The target was an RES domain-containing protein from an unclassified Hydrogenophaga.

Target sequence: MAARAGGKAHTLPAAGGLLFWRLDKDRHLGTWASGEGAFQVGGRWNARGTRVIYGALDPATALLEVAVHAGFAALDAVAHSLVCARWLDIARVKVLPPDAFPDPSWLRPGVPGAAQQAFAAEQMKSHPVLVLPSVVSPRSWNVVIDVAAAAGQLDTVLTERFSLDGRLLG

Starting minibinder: SELEKLRKMYLALFYYAAMMIKAERAGNEEALKKYFEKFKSLYKKVRGEEIKTPEEVFEVLGELVEGYLEVRRELERERRQ

The two are predicted to dock like this:
């Protein structure tokens, strides 16, 4: 078993599918599910030229995934919103716990290589939605969704304008 | 409104948890303690319960997500009336 119970966090067989979270710039909200960023530059689990959606299974991890890059102060420089979305068909979701990875270094900080991208692509042939450990928040999970399989499967649950200045201190 | 205040408190809890994770990754014990105390204090206001350790923060995130979603549903209902 993985060292923490994070592997069970939000991959519930619960009715209503798999909830996940993203923090997106407001100007990109109309296309948050396009996979355009991942397509242009690649990501930890996708090669450049493939369209995937990344998300987190909780809002704190979603915030951190962006802030590691840009810093939390930068989140107020450009308007951002927290998106909660749902993948409907839970049978098409696969959870990859830490021991499912051929190379444990793929779960540590570092520049993603072609081998880990290829591994994820192979997994996605059978399950277009992968739930796998978050590198930035190891007690938590990311989701990676194949955009080509997403038609009819995504539901936007809510959007929440996010600002440190006016929202968090009451 | 009271619901709007509660919504903001849930968002602050998620932010404090994120800052705790960031502090832990950086080995910044001072920031970790700071954000844990902020989380603990606000959590008691929101949920009426006390948490004792930073590790418990990660154990309650699922409940906080559900609570936040319920507040959002209630705000949507009020807006439609």
């Amino acid at each position: 078993m993985a060292a923490r119970a994070g592997g069970k966090a939000h991959t519930l067989p619960a009715a209503g599918g798999l909830l996940f979270w993203r923090l997106d710039k407001d100007r990109h909200l109309g296309t948050w599910a396009s996979g355009e960023g991942a397509f242009q530059v690649g990501g930890r689990w996708n090669a450049r030229g493939t369209r995937v959606i990344y998300g987190a299974l909780d809002p704190a991890t979603a915030l951190l995934e962006v802030a590691v890059h840009a810093g939390f102060a930068a989140l107020d420089a450009v308007a951002h919103s927290l998106v909660c979305a749902r993948w409907l068909d839970i049978a098409r979701v696969k959870v990859l716990p830490p021991d499912a990875f051929p190379d444990p270094s793929w779960l540590r900080p570092g520049v993603p290589g072609a081998a880990q991208q290829a591994f994820a692509a192979e997994q996605m042939k059978s399950h277009p939605v992968l739930v796998l450990p978050s590198v930035v928040s190891p007690r938590s999970w990311n989701v990676v969704i194949d955009v080509a399989a997403a038609a009819g499967q995504l539901d936007t649950v809510l959007t929440e304008r996010f600002s440190l200045d006016g929202r968090l201190l009451g | 409104s009271e619901l709007e205040k509660l919504r903001k408190m849930y968002l602050a809890l998620f932010y404090y948890a994120a800052m705790m994770i960031k502090a832990e990754r950086a080995g910044n014990e001072e920031a970790l303690k700071k954000y844990f105390e902020k989380f603990k204090s606000l959590y008691k206001k929101v949920r009426g319960e006390e948490i004792k350790t930073p590790e418990e923060v990660f154990e309650v995130l699922g409940e906080l997500v559900e609570g936040y979603l319920e507040v959002r549903r209630e705000l949507e209902r009020e807006r439609r009336q």

All structures and binding outcomes here came from computation, not from measurement.

Trial 1, F14Y+R72K, was computed to be strongly unfavorable. On the binder's first helix, Tyr14 kept the old phenylalanine's contact with target Pro59 and added Ala60. On its third helix, Lys72 still paired with target Glu160 but lost arginine's hydrogen bond to the Thr159 backbone. A lone amine may not span both partners as a guanidinium can, though either swap could have been responsible.

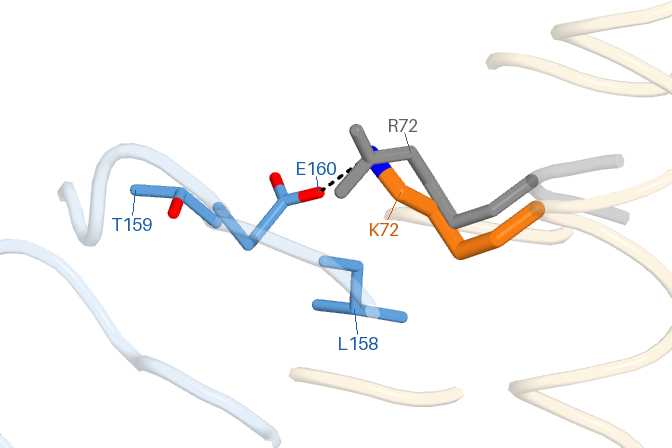
R72K beside target Leu158, Thr159 and Glu160, with the old side chain gray, the new one orange and target residues blue. Each close-up shows one of several predicted models, with close polar atoms joined by dashes; the text counts only contacts that most of the models share.

Trial 2, K8R+L11N+F14K+Y15F, was expected to hurt badly. No reliable binding arrangement emerged. In the incumbent, still the starting design, Leu11 lay against target Glu160, Phe14 against Pro59, and Tyr15 against Phe72 and Leu164. Putting a charged lysine on nonpolar Pro59 was one plausible cause among the four swaps.

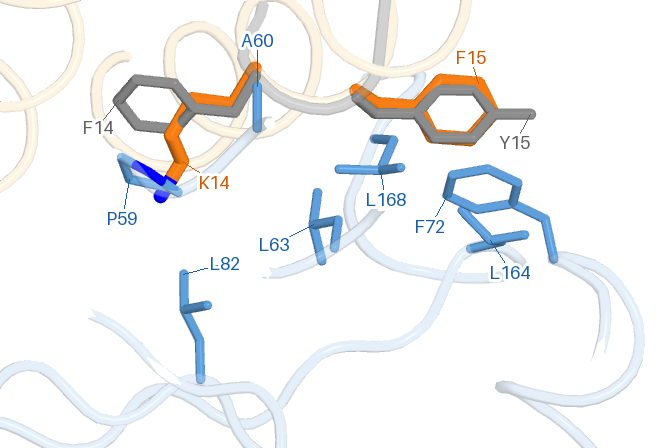
Y15F and F14K laid onto the earlier pose, near target Pro59, Ala60, Phe72 and Leu164.

In trial 3, A18K+I21V+K22R+E24S was computed to be highly unfavorable, and the model could not place the binder with confidence. Binder Ala18 had nestled against target Ala60 and Phe72, probably leaving little room for lysine. Serine also could not replace the salt bridge from binder Glu24 to target Arg139.

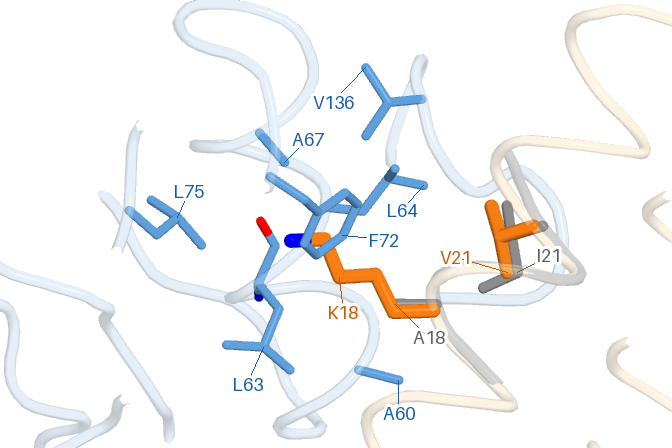
A18K and I21V overlaid on the earlier pose, among target Ala60, Leu64, Phe72 and Val136.

A17P+A18Y+Y68F+L69V, trial 4, was expected to hurt severely and gave no dependable pose. Proline may have disrupted the binder's first helix, with tyrosine crowding the neighboring Ala18 site. On the third helix, Phe68 lacked the hydroxyl that had bonded to target Glu160, and Val69 offered less reach toward target Trp21.

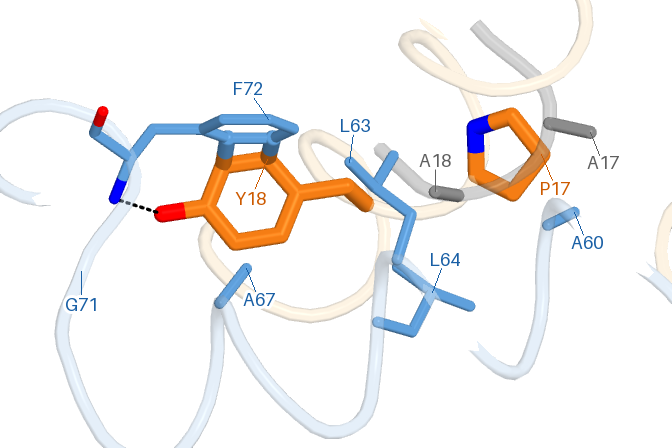
A18Y and A17P with target Ala60, Leu63, Leu64 and Phe72.

Trial 5 combined A18W+Y68W and was computed to be very unfavorable, with the docking left uncertain. Tryptophan may have been too bulky for the alanine's niche, or for the space binder Tyr68 had filled against target Trp21, Leu158 and Glu160. Every enlargement of Ala18 so far had fared poorly, though always alongside other swaps.

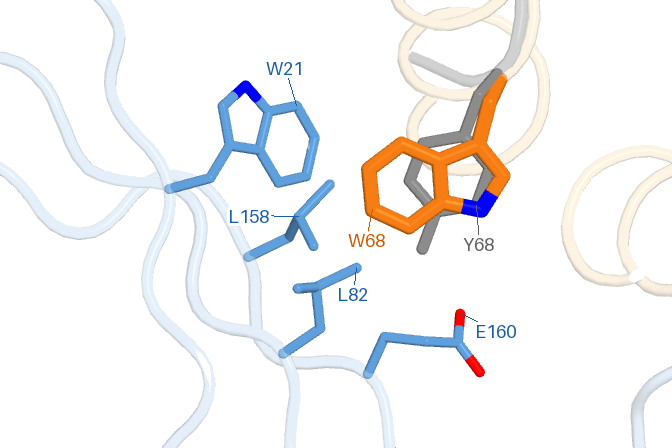
Y68W superimposed on the earlier pose, next to target Trp21, Leu82, Leu158 and Glu160.

Trial 6, A12G+K22Y, was expected to help, and it became the incumbent. Binder Lys22 had touched only target Phe72, whereas Tyr22 covered Leu64, Val68 and Phe72. A broad aromatic ring suited this nonpolar helical patch and was the likelier source of the gain, since Gly12 merely grazed target Leu168, where alanine had packed. Binder Arg25 also lost a hydrogen bond to the target's Val136 backbone.

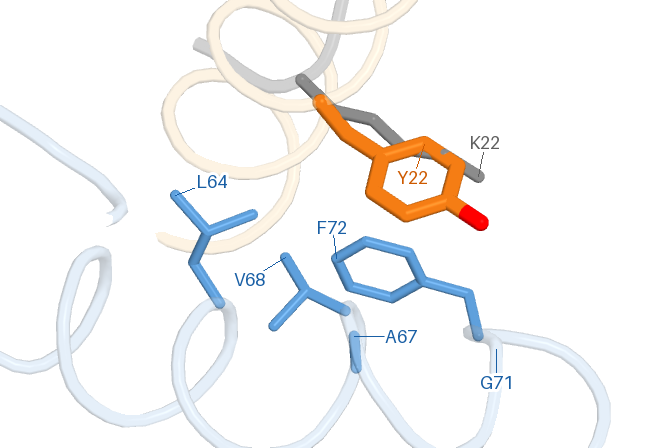
K22Y alongside target Leu64, Val68 and Phe72.

For trial 7, I21A+R72L was computed to be sharply unfavorable against the new incumbent. Binder Ala21 still met target Leu64 but no longer reached Ser137. Leu72 stayed on target Leu158 while giving up both the Glu160 salt bridge and the Thr159 backbone bond. Together with trial 1, this suggested that arginine's polar tip mattered at that strand.

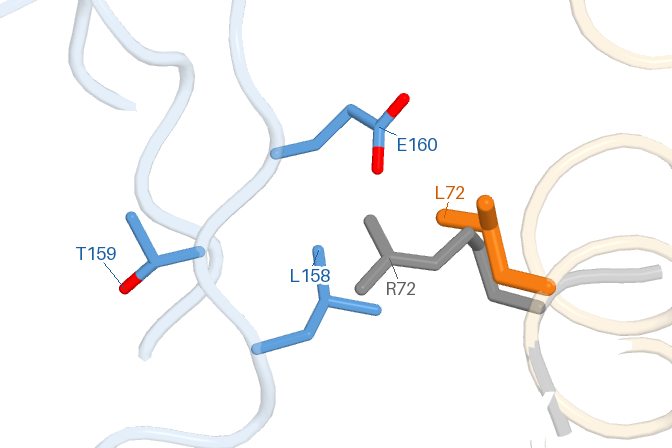
R72L facing target Leu158, Thr159 and Glu160.

Trial 8, F14M+E24R+R25L+F58L, was expected to hurt. Binder Met14 preserved the contacts with target Pro59 and Ala60, Leu25 kept Val136 but lost Val68, and Leu58 touched Pro138 as well as Arg139. The clearest chemical cost was the charge reversal at binder position 24, which removed its salt bridge to target Arg139. Binder Glu59 paired with that arginine instead, evidently without offsetting the combined losses.

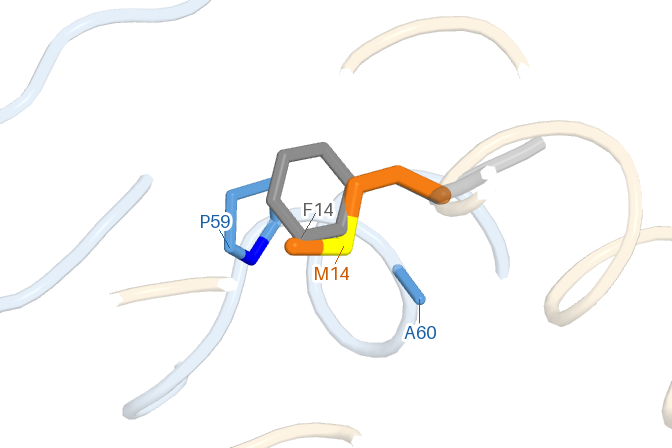
F14M next to target Pro59 and Ala60.

Trial 9, K8D+L11Q+E55D+E74L, was computed to be roughly neutral and was not carried forward. Binder Gln11 traded leucine's packing on target Glu160 for hydrogen bonds to the Arg161 and Ser163 backbone, plus contact with Phe162. Asp8 reached target Leu168, Asp55 paired with Arg139, and Leu74 remained off the interface. Meanwhile, binder Tyr68 lost its Leu158 contact and Glu160 hydrogen bond, so gains and losses may have canceled.

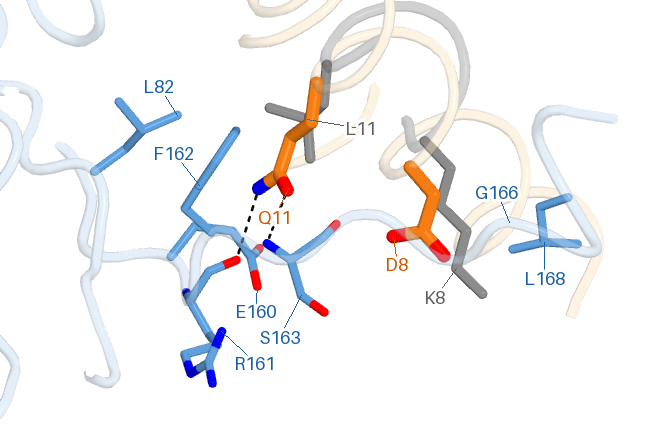
L11Q and K8D near target Glu160, Arg161, Phe162, Ser163 and Leu168.

In trial 10, I21V+L69Q was expected to hurt. Binder Val21 retained target Leu64 and Ser137, and Gln69 touched Leu19 in addition to Trp21, so the swapped residues' contacts did not explain the decline. A polar amide may have suited that greasy strand surface less well than leucine. Packing also slipped elsewhere, including binder Ala18 on target Phe72 and Val65 on Pro59.

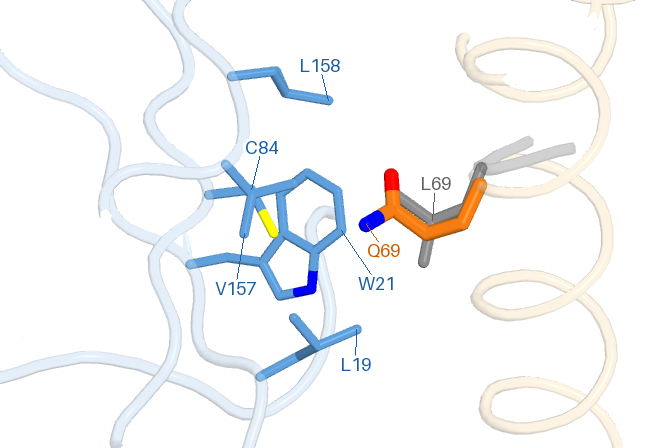
L69Q beside target Leu19, Trp21 and Leu158.

Y22I+E59T, trial 11, was computed to be unfavorable. Binder Ile22 held target Leu64 and Phe72 but fell short of Val68. Because binder Glu59 had hardly touched the target, losing the tyrosine seemed the more probable cause, even though Arg25 regained its bond to the target's Val136 backbone. Hydrophobicity alone apparently could not replace the ring's reach.

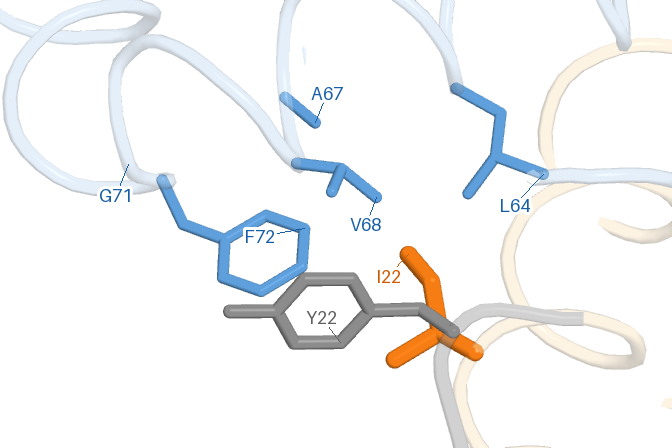
Y22I with target Leu64, Val68 and Phe72.

Trial 12 introduced R7F+K8R+Y22H+E55S, which was expected to hurt considerably. Binder His22, smaller than tyrosine, also missed target Val68. Phe7 still lay on target Glu160 but could not form arginine's salt bridge, while Arg8 and Ser55 made little or no contact. The binder shifted, gaining hydrogen bonds to the target's Leu168 and Gly170 backbone but losing the one between its Tyr68 and target Glu160.

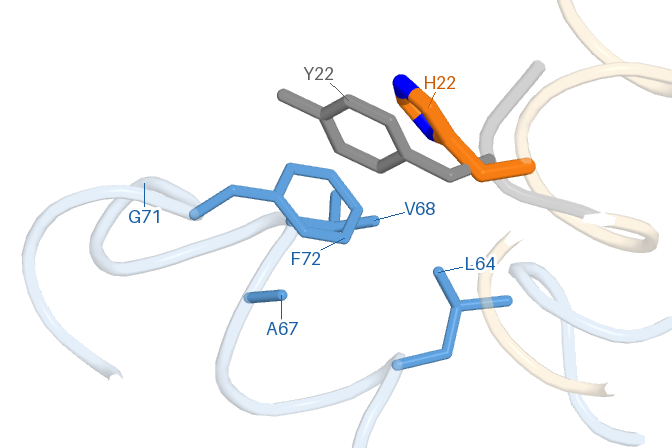
Y22H near target Leu64, Val68 and Phe72.

Trial 13, F14Y+E24N, was computed to be unfavorable. Binder Tyr14 touched target Pro59 and Ala60 just as phenylalanine had, so its hydroxyl brought no evident benefit. Neutral Asn24 lost the salt bridge to target Arg139, and binder Val65 came away from Pro59. The missing charge pair was a reasonable explanation, although F14Y had also been part of the decline in trial 1.

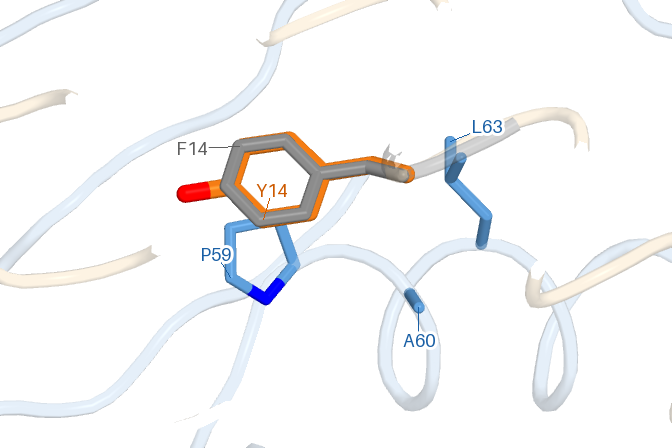
F14Y against target Pro59, Ala60 and Leu63.

With L11E+Y68Q, trial 14 was expected to hurt greatly, and no trustworthy complex was predicted. Binder Glu11 would have brought a negative charge up to target Glu160, a likely repulsion given that neutral glutamine had been tolerated there in trial 9. Gln68 also removed the aromatic ring that had rested on target Trp21 and Leu158.

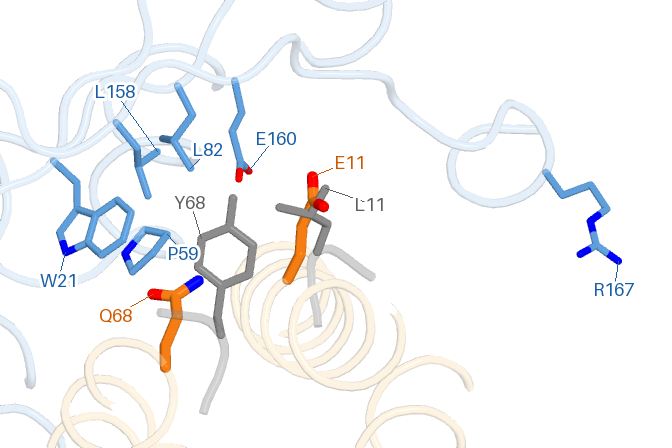
Y68Q and L11E around target Trp21, Leu158, Glu160 and Arg167.

Trial 15, R7K+M19V+R25G+V65T, was computed to be favorable and replaced the incumbent. Binder Lys7 preserved the salt bridge to target Glu160, and Val19 stayed on Phe72. Gly25 gave up target Val68 and Val136, while Thr65 kept Trp21 and Pro59 but left Asp58. The binder moved, bringing its Tyr15 onto target Phe162, Ala18 onto Leu64 and Leu61 onto Ala60. Trimming side chains may have let the helices seat more closely, but no single swap could be credited.

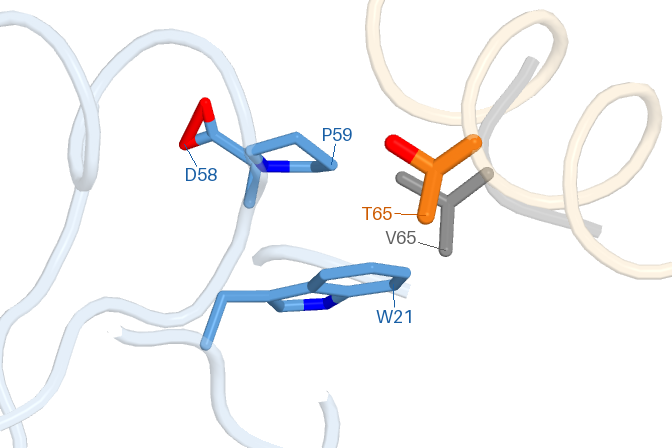
V65T beside target Trp21, Asp58 and Pro59.

That design was the best overall, with a confidently modelled interface and a large predicted improvement over the start. It carried A12G+K22Y from trial 6 and R7K+M19V+R25G+V65T from trial 15.

Final sequence: SELEKLKKMYLGLFYYAAVMIYAEGAGNEEALKKYFEKFKSLYKKVRGEEIKTPEEVFEVLGELTEGYLEVRRELERERRQ

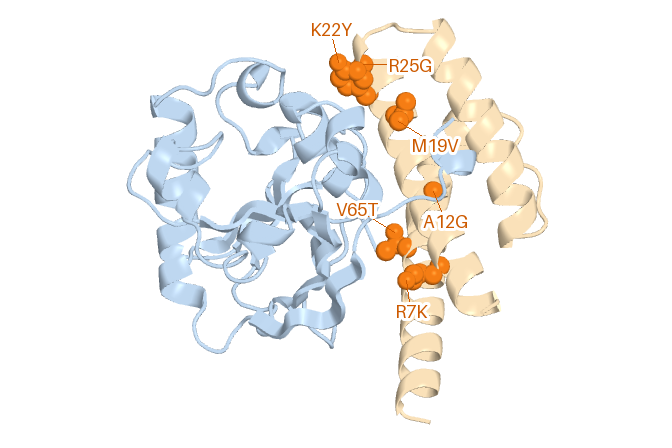
The whole final complex, with the target pale blue, the binder pale orange and side chains that differ from the start as orange spheres.

Overall, the predictions favored broad nonpolar coverage of the target's helical surface. On the binder's first helix, that meant Tyr22 across target Leu64, Val68 and Phe72, Phe14 on Pro59 and Ala60, and Tyr15 among Phe72, Phe162 and Leu164. Between them sat a small Ala18, with Ile21 reaching target Leu64 and Ser137. On the third helix, Tyr68 and Leu69 covered target Trp21, with Thr65 alongside.

The favored designs also matched the target's charges. Target Glu160 was met by a lysine or arginine at binder position 7, the hydroxyl of Tyr68, and Arg72, which additionally bonded to the Thr159 backbone. Target Arg139 paired with binder Glu24 and lay against Phe58.

Since every trial combined swaps, the individual preferences remained inferences. With that caveat, the predictions argued against bulk at binder position 18, proline within the first helix, an acid at 11, smaller side chains at 21 or 22, replacing Phe14 or Tyr68, and removing the charges at 7, 24 or 72.